Researcher: The target is a DUF86 domain-containing protein from Bacillota, possibly one domain of it. The site spans helices and adjoining loops, including the C-terminal tail, and the binder is a nanobody.

Target sequence: MVDIEVIRHRLALLSEYIADLEAEKEIGLKDFLADKRLRRYVERTLHLAVESCIDIASHIISDEGLREPRDNKDIFAVLGEAGYLPEELAKKLMKMAQFRNIIVHDYARLDAEIIWGILKRDHGDLKHFMLTIKKLLGIS

Starting nanobody: DVQLQESGGGLVQAGGSLRLSCAASGSIDSFFAMGWWRQAPGKEREFVARILKTGKIALADSVKGRFTISIDSAENTLALQMNRLKPEDTAVYYCFALSYDEYWGQGTQVTVSS

Predicted starting complex, target first:
Amino acid sequence: MVDIEVIRHRLALLSEYIADLEAEKEIGLKDFLADKRLRRYVERTLHLAVESCIDIASHIISDEGLREPRDNKDIFAVLGEAGYLPEELAKKLMKMAQFRNIIVHDYARLDAEIIWGILKRDHGDLKHFMLTIKKLLGIS
Amino acid sequence: DVQLQESGGGLVQAGGSLRLSCAASGSIDSFFAMGWWRQAPGKEREFVARILKTGKIALADSVKGRFTISIDSAENTLALQMNRLKPEDTAVYYCFALSYDEYWGQGTQVTVSS
Repeated sequence: MVDIEVIRHRLALLSEYIADLEAEKEIGLKDFLADKRLRRYVERTLHLAVESCIDIASHIISDEGLREPRDNKDIFAVLGEAGYLPEELAKKLMKMAQFRNIIVHDYARLDAEIIWGILKRDHGDLKHFMLTIKKLLGIS
Repeated sequence: DVQLQESGGGLVQAGGSLRLSCAASGSIDSFFAMGWWRQAPGKEREFVARILKTGKIALADSVKGRFTISIDSAENTLALQMNRLKPEDTAVYYCFALSYDEYWGQGTQVTVSS
């Protein structure tokens, strides 16, 4: 049984991180490459947003007794199989989980252009996850 | 471009029943979830019910045992059967559907009088 109040709190954090990323999305690549503080801020904020999505998904999987995921990216495949996400969104979120793992564990950073590309185009998948989960769980 | 159109709202006495329908302009098989939210005057919009393409249903606690949600694939419609209606069920009821995008109907008024 999904605990709505726990999920609501975690969705509020995710919403904050998404808003932070959206506030920075208009920066051009040249300015992004030149601004070390902004690059570190965006990288950290993206990591937190993806981690929030993983945490929300893990909570749903546990409370609904779904298949145990093999790793963090498989979490989104489990949700897709169970009908909580469209397959296309689940695949995009699996890629985001892989990017997050590289950022956290490899210490050999992602290319700044890749981070900028995620900021410009791909963080919208995190917003889609948030909105989808809210609709399915009845959270405003 | 998908459009959703609700029907079946109206005025009903407490204890009565209504059946809401939601017709989709495209095939409902393209959605992974459909459902209903409602909004009473002066209140936040609130969840009522949703059904996943897998058939899994969720209902708000306030309507469990009274409301039933279903999909009619042959008619390409979503339905909400509302029984034992109470004055607190008075609201505008909105149909929604989810694919990669989300879609909403214009709403239908349900008024339950004492």

Modeller: All structures and binding outcomes here are computed predictions, not measurements. Numbering runs sequentially along each chain. Every substitution is in the binder and is judged against the parent sequence, the best design so far.

Researcher: Gain, loss or no change from Leu98Ile?

Modeller: A large predicted loss. Leu98 in CDR3 rests against target Lys135 and Leu136, and the variant has no reliable pose. Isoleucine branches closer to the backbone, which may fit poorly in these surroundings.

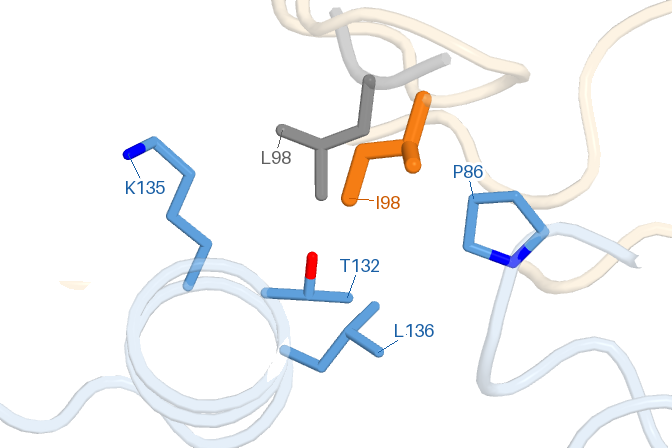
Leu98Ile is shown with the old side chain gray, the new one orange, and target Pro86, Thr132, Lys135 and Leu136 blue. These views use one predicted model apiece and draw its polar contacts as dashes; the discussion ignores those that don't recur across predictions.

Researcher: Does Arg50Ile make the association less stable?

Modeller: Yes, much less stable in the prediction. Arg50 in CDR2 lies against target Leu136 and hydrogen-bonds to its backbone. Isoleucine's side chain cannot donate that bond, perhaps why no convincing complex emerges.

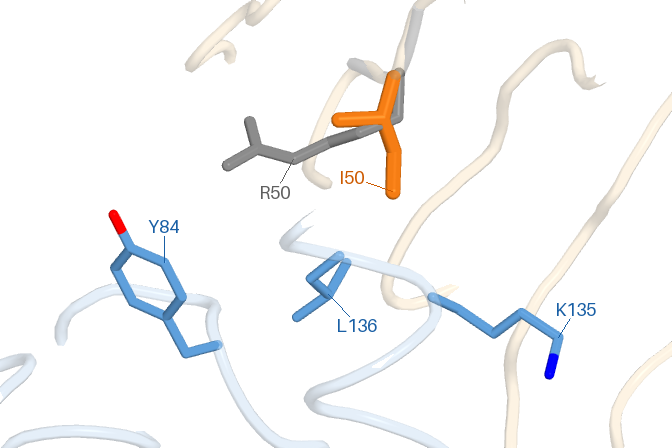
Arg50Ile is overlaid on the parent's pose beside target Tyr84, Lys135 and Leu136.

Researcher: Is Leu52Val predicted to strengthen or weaken binding?

Modeller: Predicted to weaken it greatly. Leu52 in CDR2 only grazes target Ala82, Gly83 and Leu136, yet the shorter valine leaves the binder's placement uncertain. Such light contacts do not explain the loss.

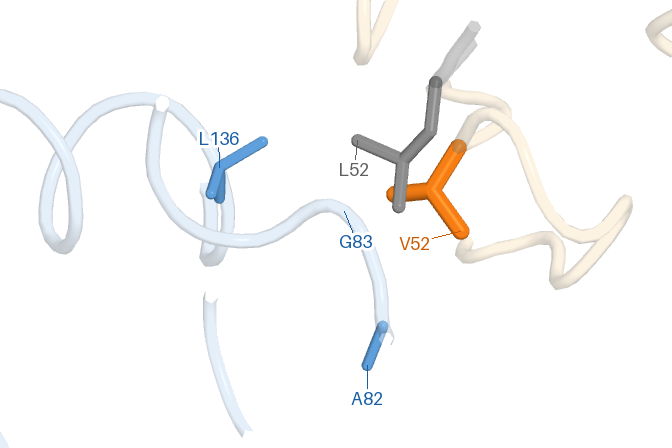
Leu52Val is shown with target Ala82, Gly83 and Leu136.

Researcher: Can Arg50Ser be regarded as beneficial for engaging the target?

Modeller: No, it is predicted to be strongly detrimental, with no dependable pose. Serine can hydrogen-bond but is probably too short to reach the backbone of target Leu136 as arginine does.

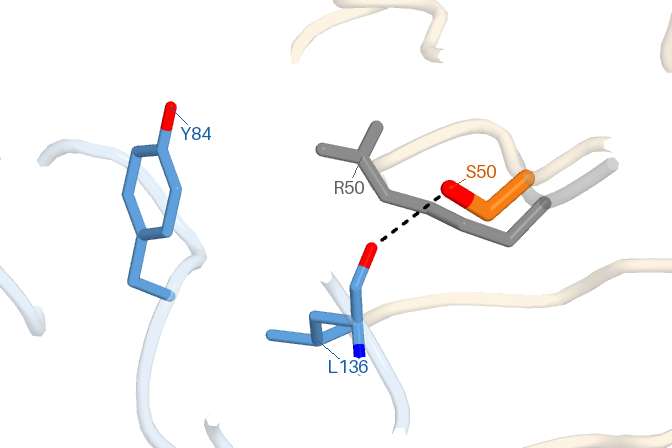
Arg50Ser is shown with target Tyr84 and Leu136.

Researcher: Gain, loss or no change from Ala58Arg?

Modeller: A predicted gain, and this design becomes the parent sequence. Ala58 in CDR2 has no lasting contact, whereas arginine reaches target Ile4 and Leu137 and hydrogen-bonds to the latter's backbone. Free carbonyls near a helix end plausibly suit this long donor. Binder Tyr100's hydrogen bond with target His128 also shifts to a backbone one.

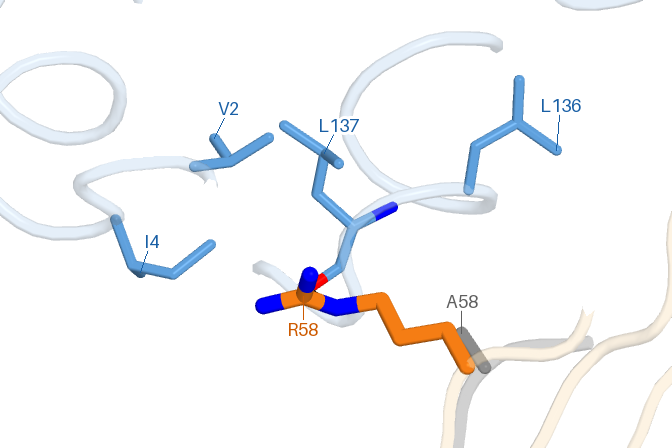
Ala58Arg is shown with target Val2, Ile4, Leu136 and Leu137.

Researcher: Does Glu102Phe make the association less stable?

Modeller: Yes, modelled stability falls sharply. Glu102 in CDR3 forms a salt bridge with target Lys135. Phenylalanine has no charge to offer, which may be why this variant cannot be placed reliably.

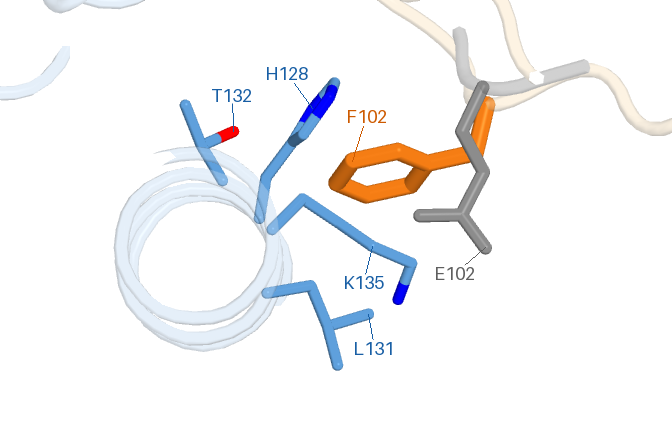
Glu102Phe is shown with target His128, Leu131, Thr132 and Lys135.

Researcher: Is Ser99Asp predicted to strengthen or weaken binding?

Modeller: Predicted to weaken it greatly. Ser99 in CDR3 merely brushes target Pro86, and with aspartate the pose is unresolved. The contacts give no clear reason.

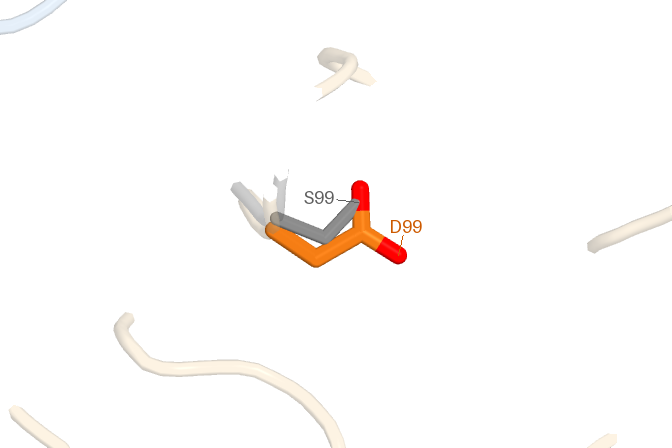
Ser99Asp is shown with no target residue close enough to draw.

Researcher: With Arg58 in the binder, can Leu98Ile be regarded as beneficial?

Modeller: No, it is again predicted to be strongly detrimental. Leucine still meets target Lys135 and Leu136, and isoleucine still yields no trustworthy complex.

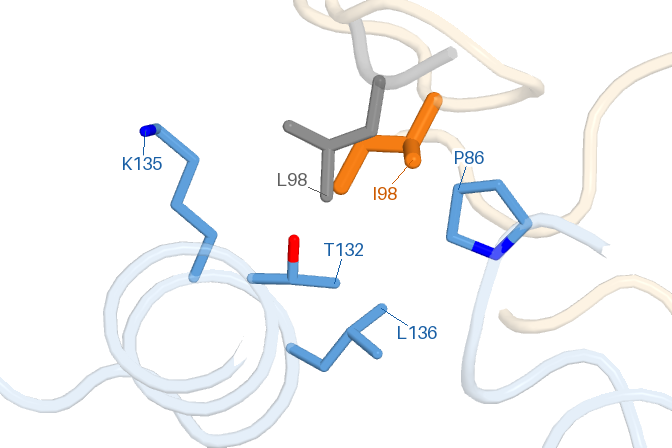
Leu98Ile is shown with target Pro86, Thr132, Lys135 and Leu136.

Researcher: Gain, loss or no change from Ala33Leu?

Modeller: A predicted gain, so Leu33 joins Arg58 in the parent sequence. Ala33 in CDR1 hardly reaches target Leu136, while leucine sits against target Lys135, probably along its hydrocarbon stem.

The neighbours adjust too. Binder Leu52 gains contact with target Leu136, and binder Leu98 trades Leu136 for target Leu131 and Thr132. Binder Phe32 and Tyr100 lose target Leu136 and Glu88, respectively.

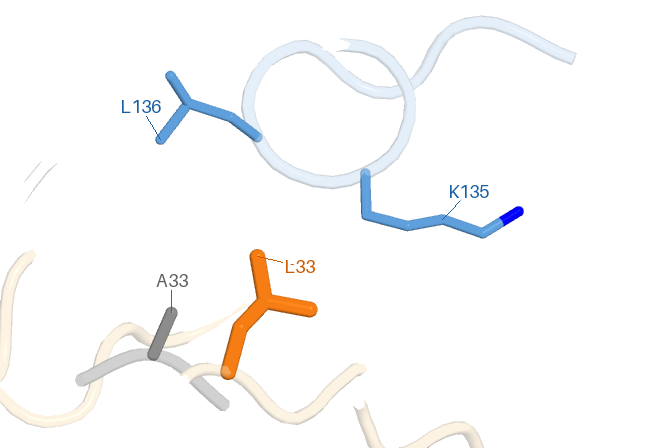
Ala33Leu is shown with target Lys135 and Leu136.

Researcher: Does Phe32Leu/Leu52Tyr/Phe96Asp make the association less stable?

Modeller: Yes, it is predicted to be far less stable, without a settled pose. In the parent, CDR1's Phe32 covers target Gly83 through Pro86 and Thr132, Leu52 meets target Tyr84 and Leu136, and CDR3's Phe96 meets target Lys135. Losing either ring or enlarging position 52 could spoil the packing, but the effects cannot be separated.

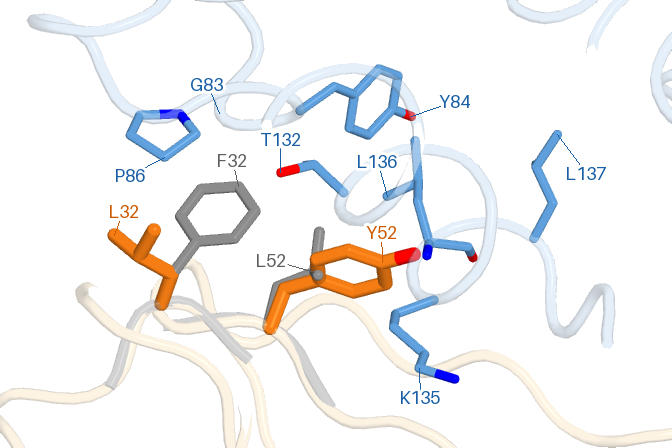
Phe32Leu and Leu52Tyr are overlaid on the parent's pose near target Tyr84, Pro86, Thr132 and Leu136.

Researcher: Is Ser99Arg predicted to strengthen or weaken binding?

Modeller: Neither; predicted binding stays about the same, and the parent keeps serine. Ser99 now has a backbone hydrogen bond with target His128, which arginine only skims. The longer side chain seems to find no useful partner.

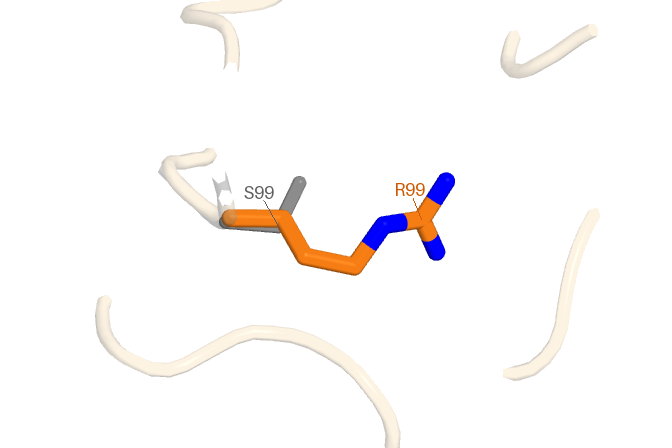
Ser99Arg is shown with no target residue close enough to draw.

Researcher: Can Phe32Ile/Arg58Gln/Phe96Tyr be regarded as beneficial?

Modeller: No, it is predicted to be highly detrimental, and its placement is uncertain. It removes the ring lying on the target's Tyr84 loop, shortens the donor to target Leu137, and adds a hydroxyl to the ring beside target Lys135. Any of these could contribute.

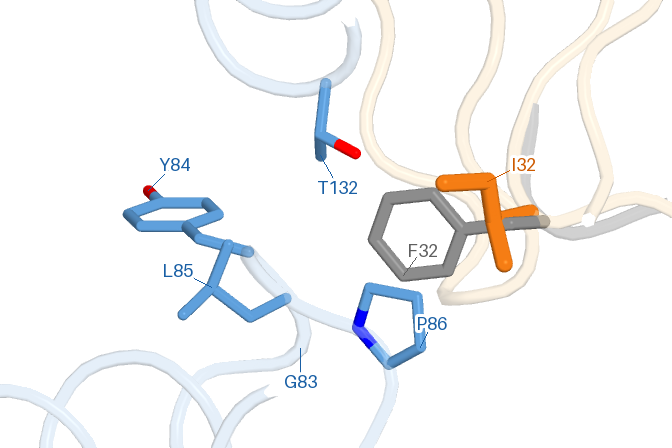
Phe32Ile is overlaid on the parent's pose with target Gly83 through Pro86 and Thr132.

Researcher: Gain, loss or no change from Leu52Trp?

Modeller: A large predicted loss, with no credible pose. Leu52 nestles against target Tyr84 and Leu136, where tryptophan may be too bulky. Since valine also fares badly, leucine's particular size and shape seem to matter.

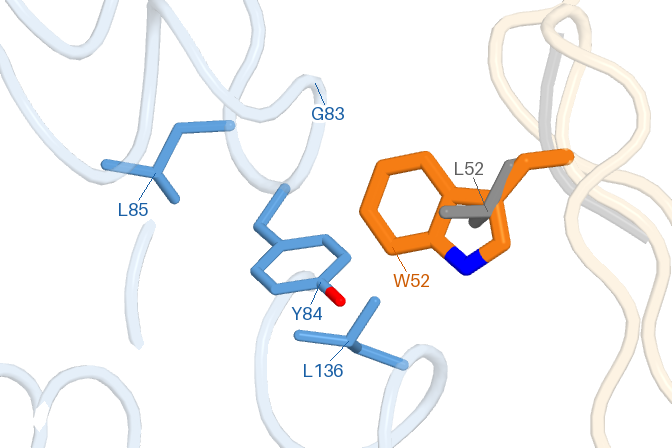
Leu52Trp is overlaid on the parent's pose with target Gly83, Tyr84, Leu85 and Leu136.

Researcher: Does Arg50Tyr/Arg58Ile/Glu102Tyr make the association less stable?

Modeller: Yes, computed stability drops steeply, and no clear arrangement emerges. Both arginines that bond to the target backbone at Leu136 and Leu137 are gone, a plausible cause. However, Glu102, now resting on target Leu131, changes too, so no single substitution can be blamed.

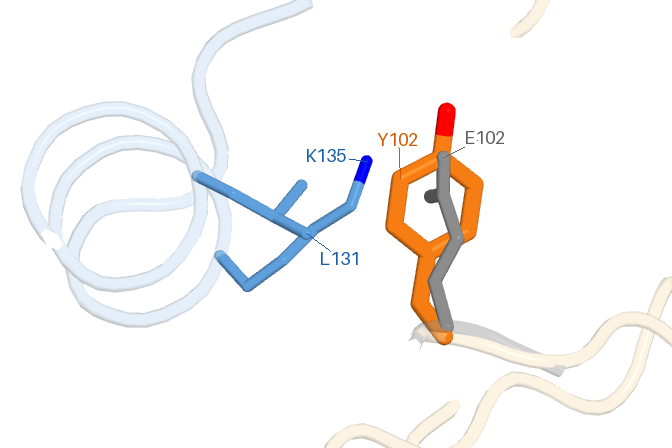
Glu102Tyr is overlaid on the parent's pose beside target Leu131 and Lys135.

Researcher: Is Leu98Ile/Ser99Asp/Glu102Phe predicted to strengthen or weaken binding?

Modeller: Predicted to strengthen it, and all three enter the parent sequence. Ile98 keeps target Lys135 but gives up Leu131 and Thr132. Phe102 covers target His128, Leu131 and Thr132, where glutamate meets only Leu131. Asp99 loses the backbone bond with target His128 and just grazes Pro86. Meanwhile, binder Tyr100 gains contact with target Glu88 and Leu89 and a hydrogen bond to Lys92, and binder Phe32 leaves target Gly83.

Each substitution fares badly alone in earlier parents. Perhaps the ring fills space that Leu98 vacates. Leu33 may also prepare the way, since the parent carrying it has no Glu102 salt bridge to lose. These designs cannot distinguish the explanations.

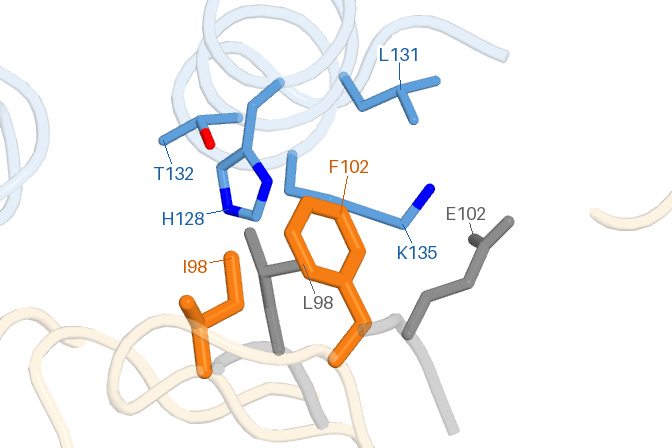
Glu102Phe and Leu98Ile are shown with target His128, Leu131, Thr132 and Lys135.

Researcher: Can Ile98Tyr be regarded as beneficial?

Modeller: No, it is predicted to be severely detrimental. Ile98 sits against target Lys135, and tyrosine leaves the pose in doubt, possibly by crowding its neighbours.

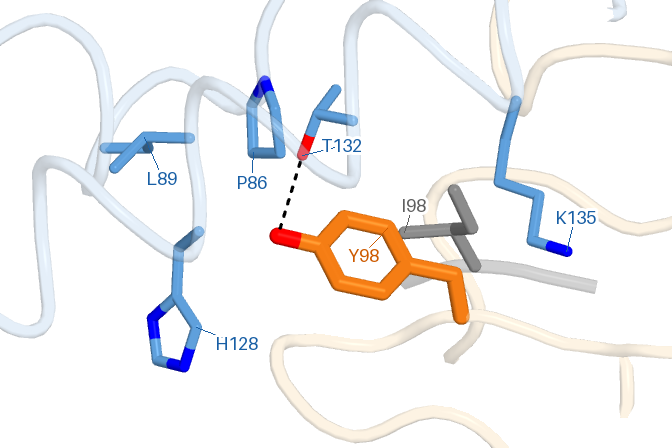
Ile98Tyr is shown with target Pro86, Leu89, His128, Thr132 and Lys135.

Researcher: Gain, loss or no change from Asp29Ser?

Modeller: Essentially no predicted change, so aspartate stays. Neither side chain at this CDR1 position keeps contact with the target.

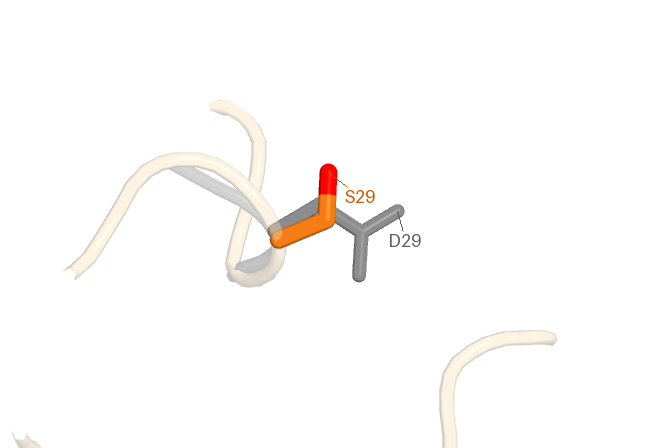
Asp29Ser is shown with no target residue close enough to draw.

Researcher: Which design is best overall?

Modeller: Ala33Leu/Ala58Arg/Leu98Ile/Ser99Asp/Glu102Phe, which is predicted to be far better than the start and has a confidently modelled interface.

Its sequence: DVQLQESGGGLVQAGGSLRLSCAASGSIDSFFLMGWWRQAPGKEREFVARILKTGKIRLADSVKGRFTISIDSAENTLALQMNRLKPEDTAVYYCFAIDYDFYWGQGTQVTVSS

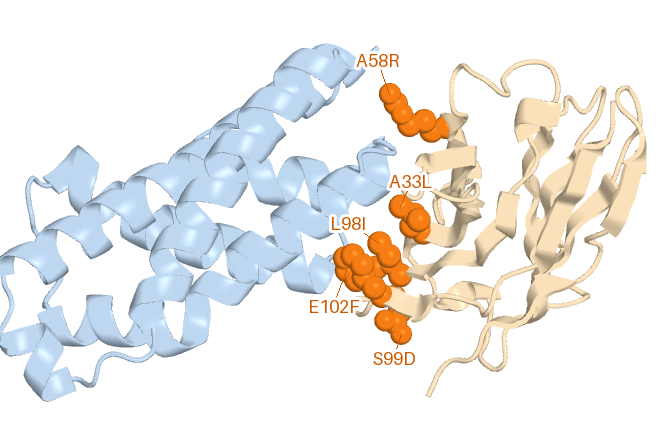
The final complex shows the target in pale blue, the binder in pale orange, and side chains that differ from the start as orange spheres.

Researcher: What does this target want from a binder?

Modeller: The predictions favor long hydrogen-bond donors, binder Arg50 and Arg58, for the target backbone at Leu136 and Leu137. They favor nonpolar side chains around target Lys135, supplied by Leu33, Phe96, Ile98 and framework Trp37 and Trp104. Framework Arg45 and Phe47 hold the target's tail.

Binder Phe32, Leu52 and Lys56 cover the target's Tyr84 loop, while the binder's aromatic Tyr100 and Phe102 lie on the helices around target His128. Binder Ile98, Asp99 and Phe102 are supported only as a set, alongside Leu33.

The predictions argue against replacing binder Arg50, shrinking or enlarging Leu52, putting tyrosine at 98, and the combinations that remove Phe32 or Arg58. The substitutions Asp29Ser and Ser99Arg offer no predicted benefit.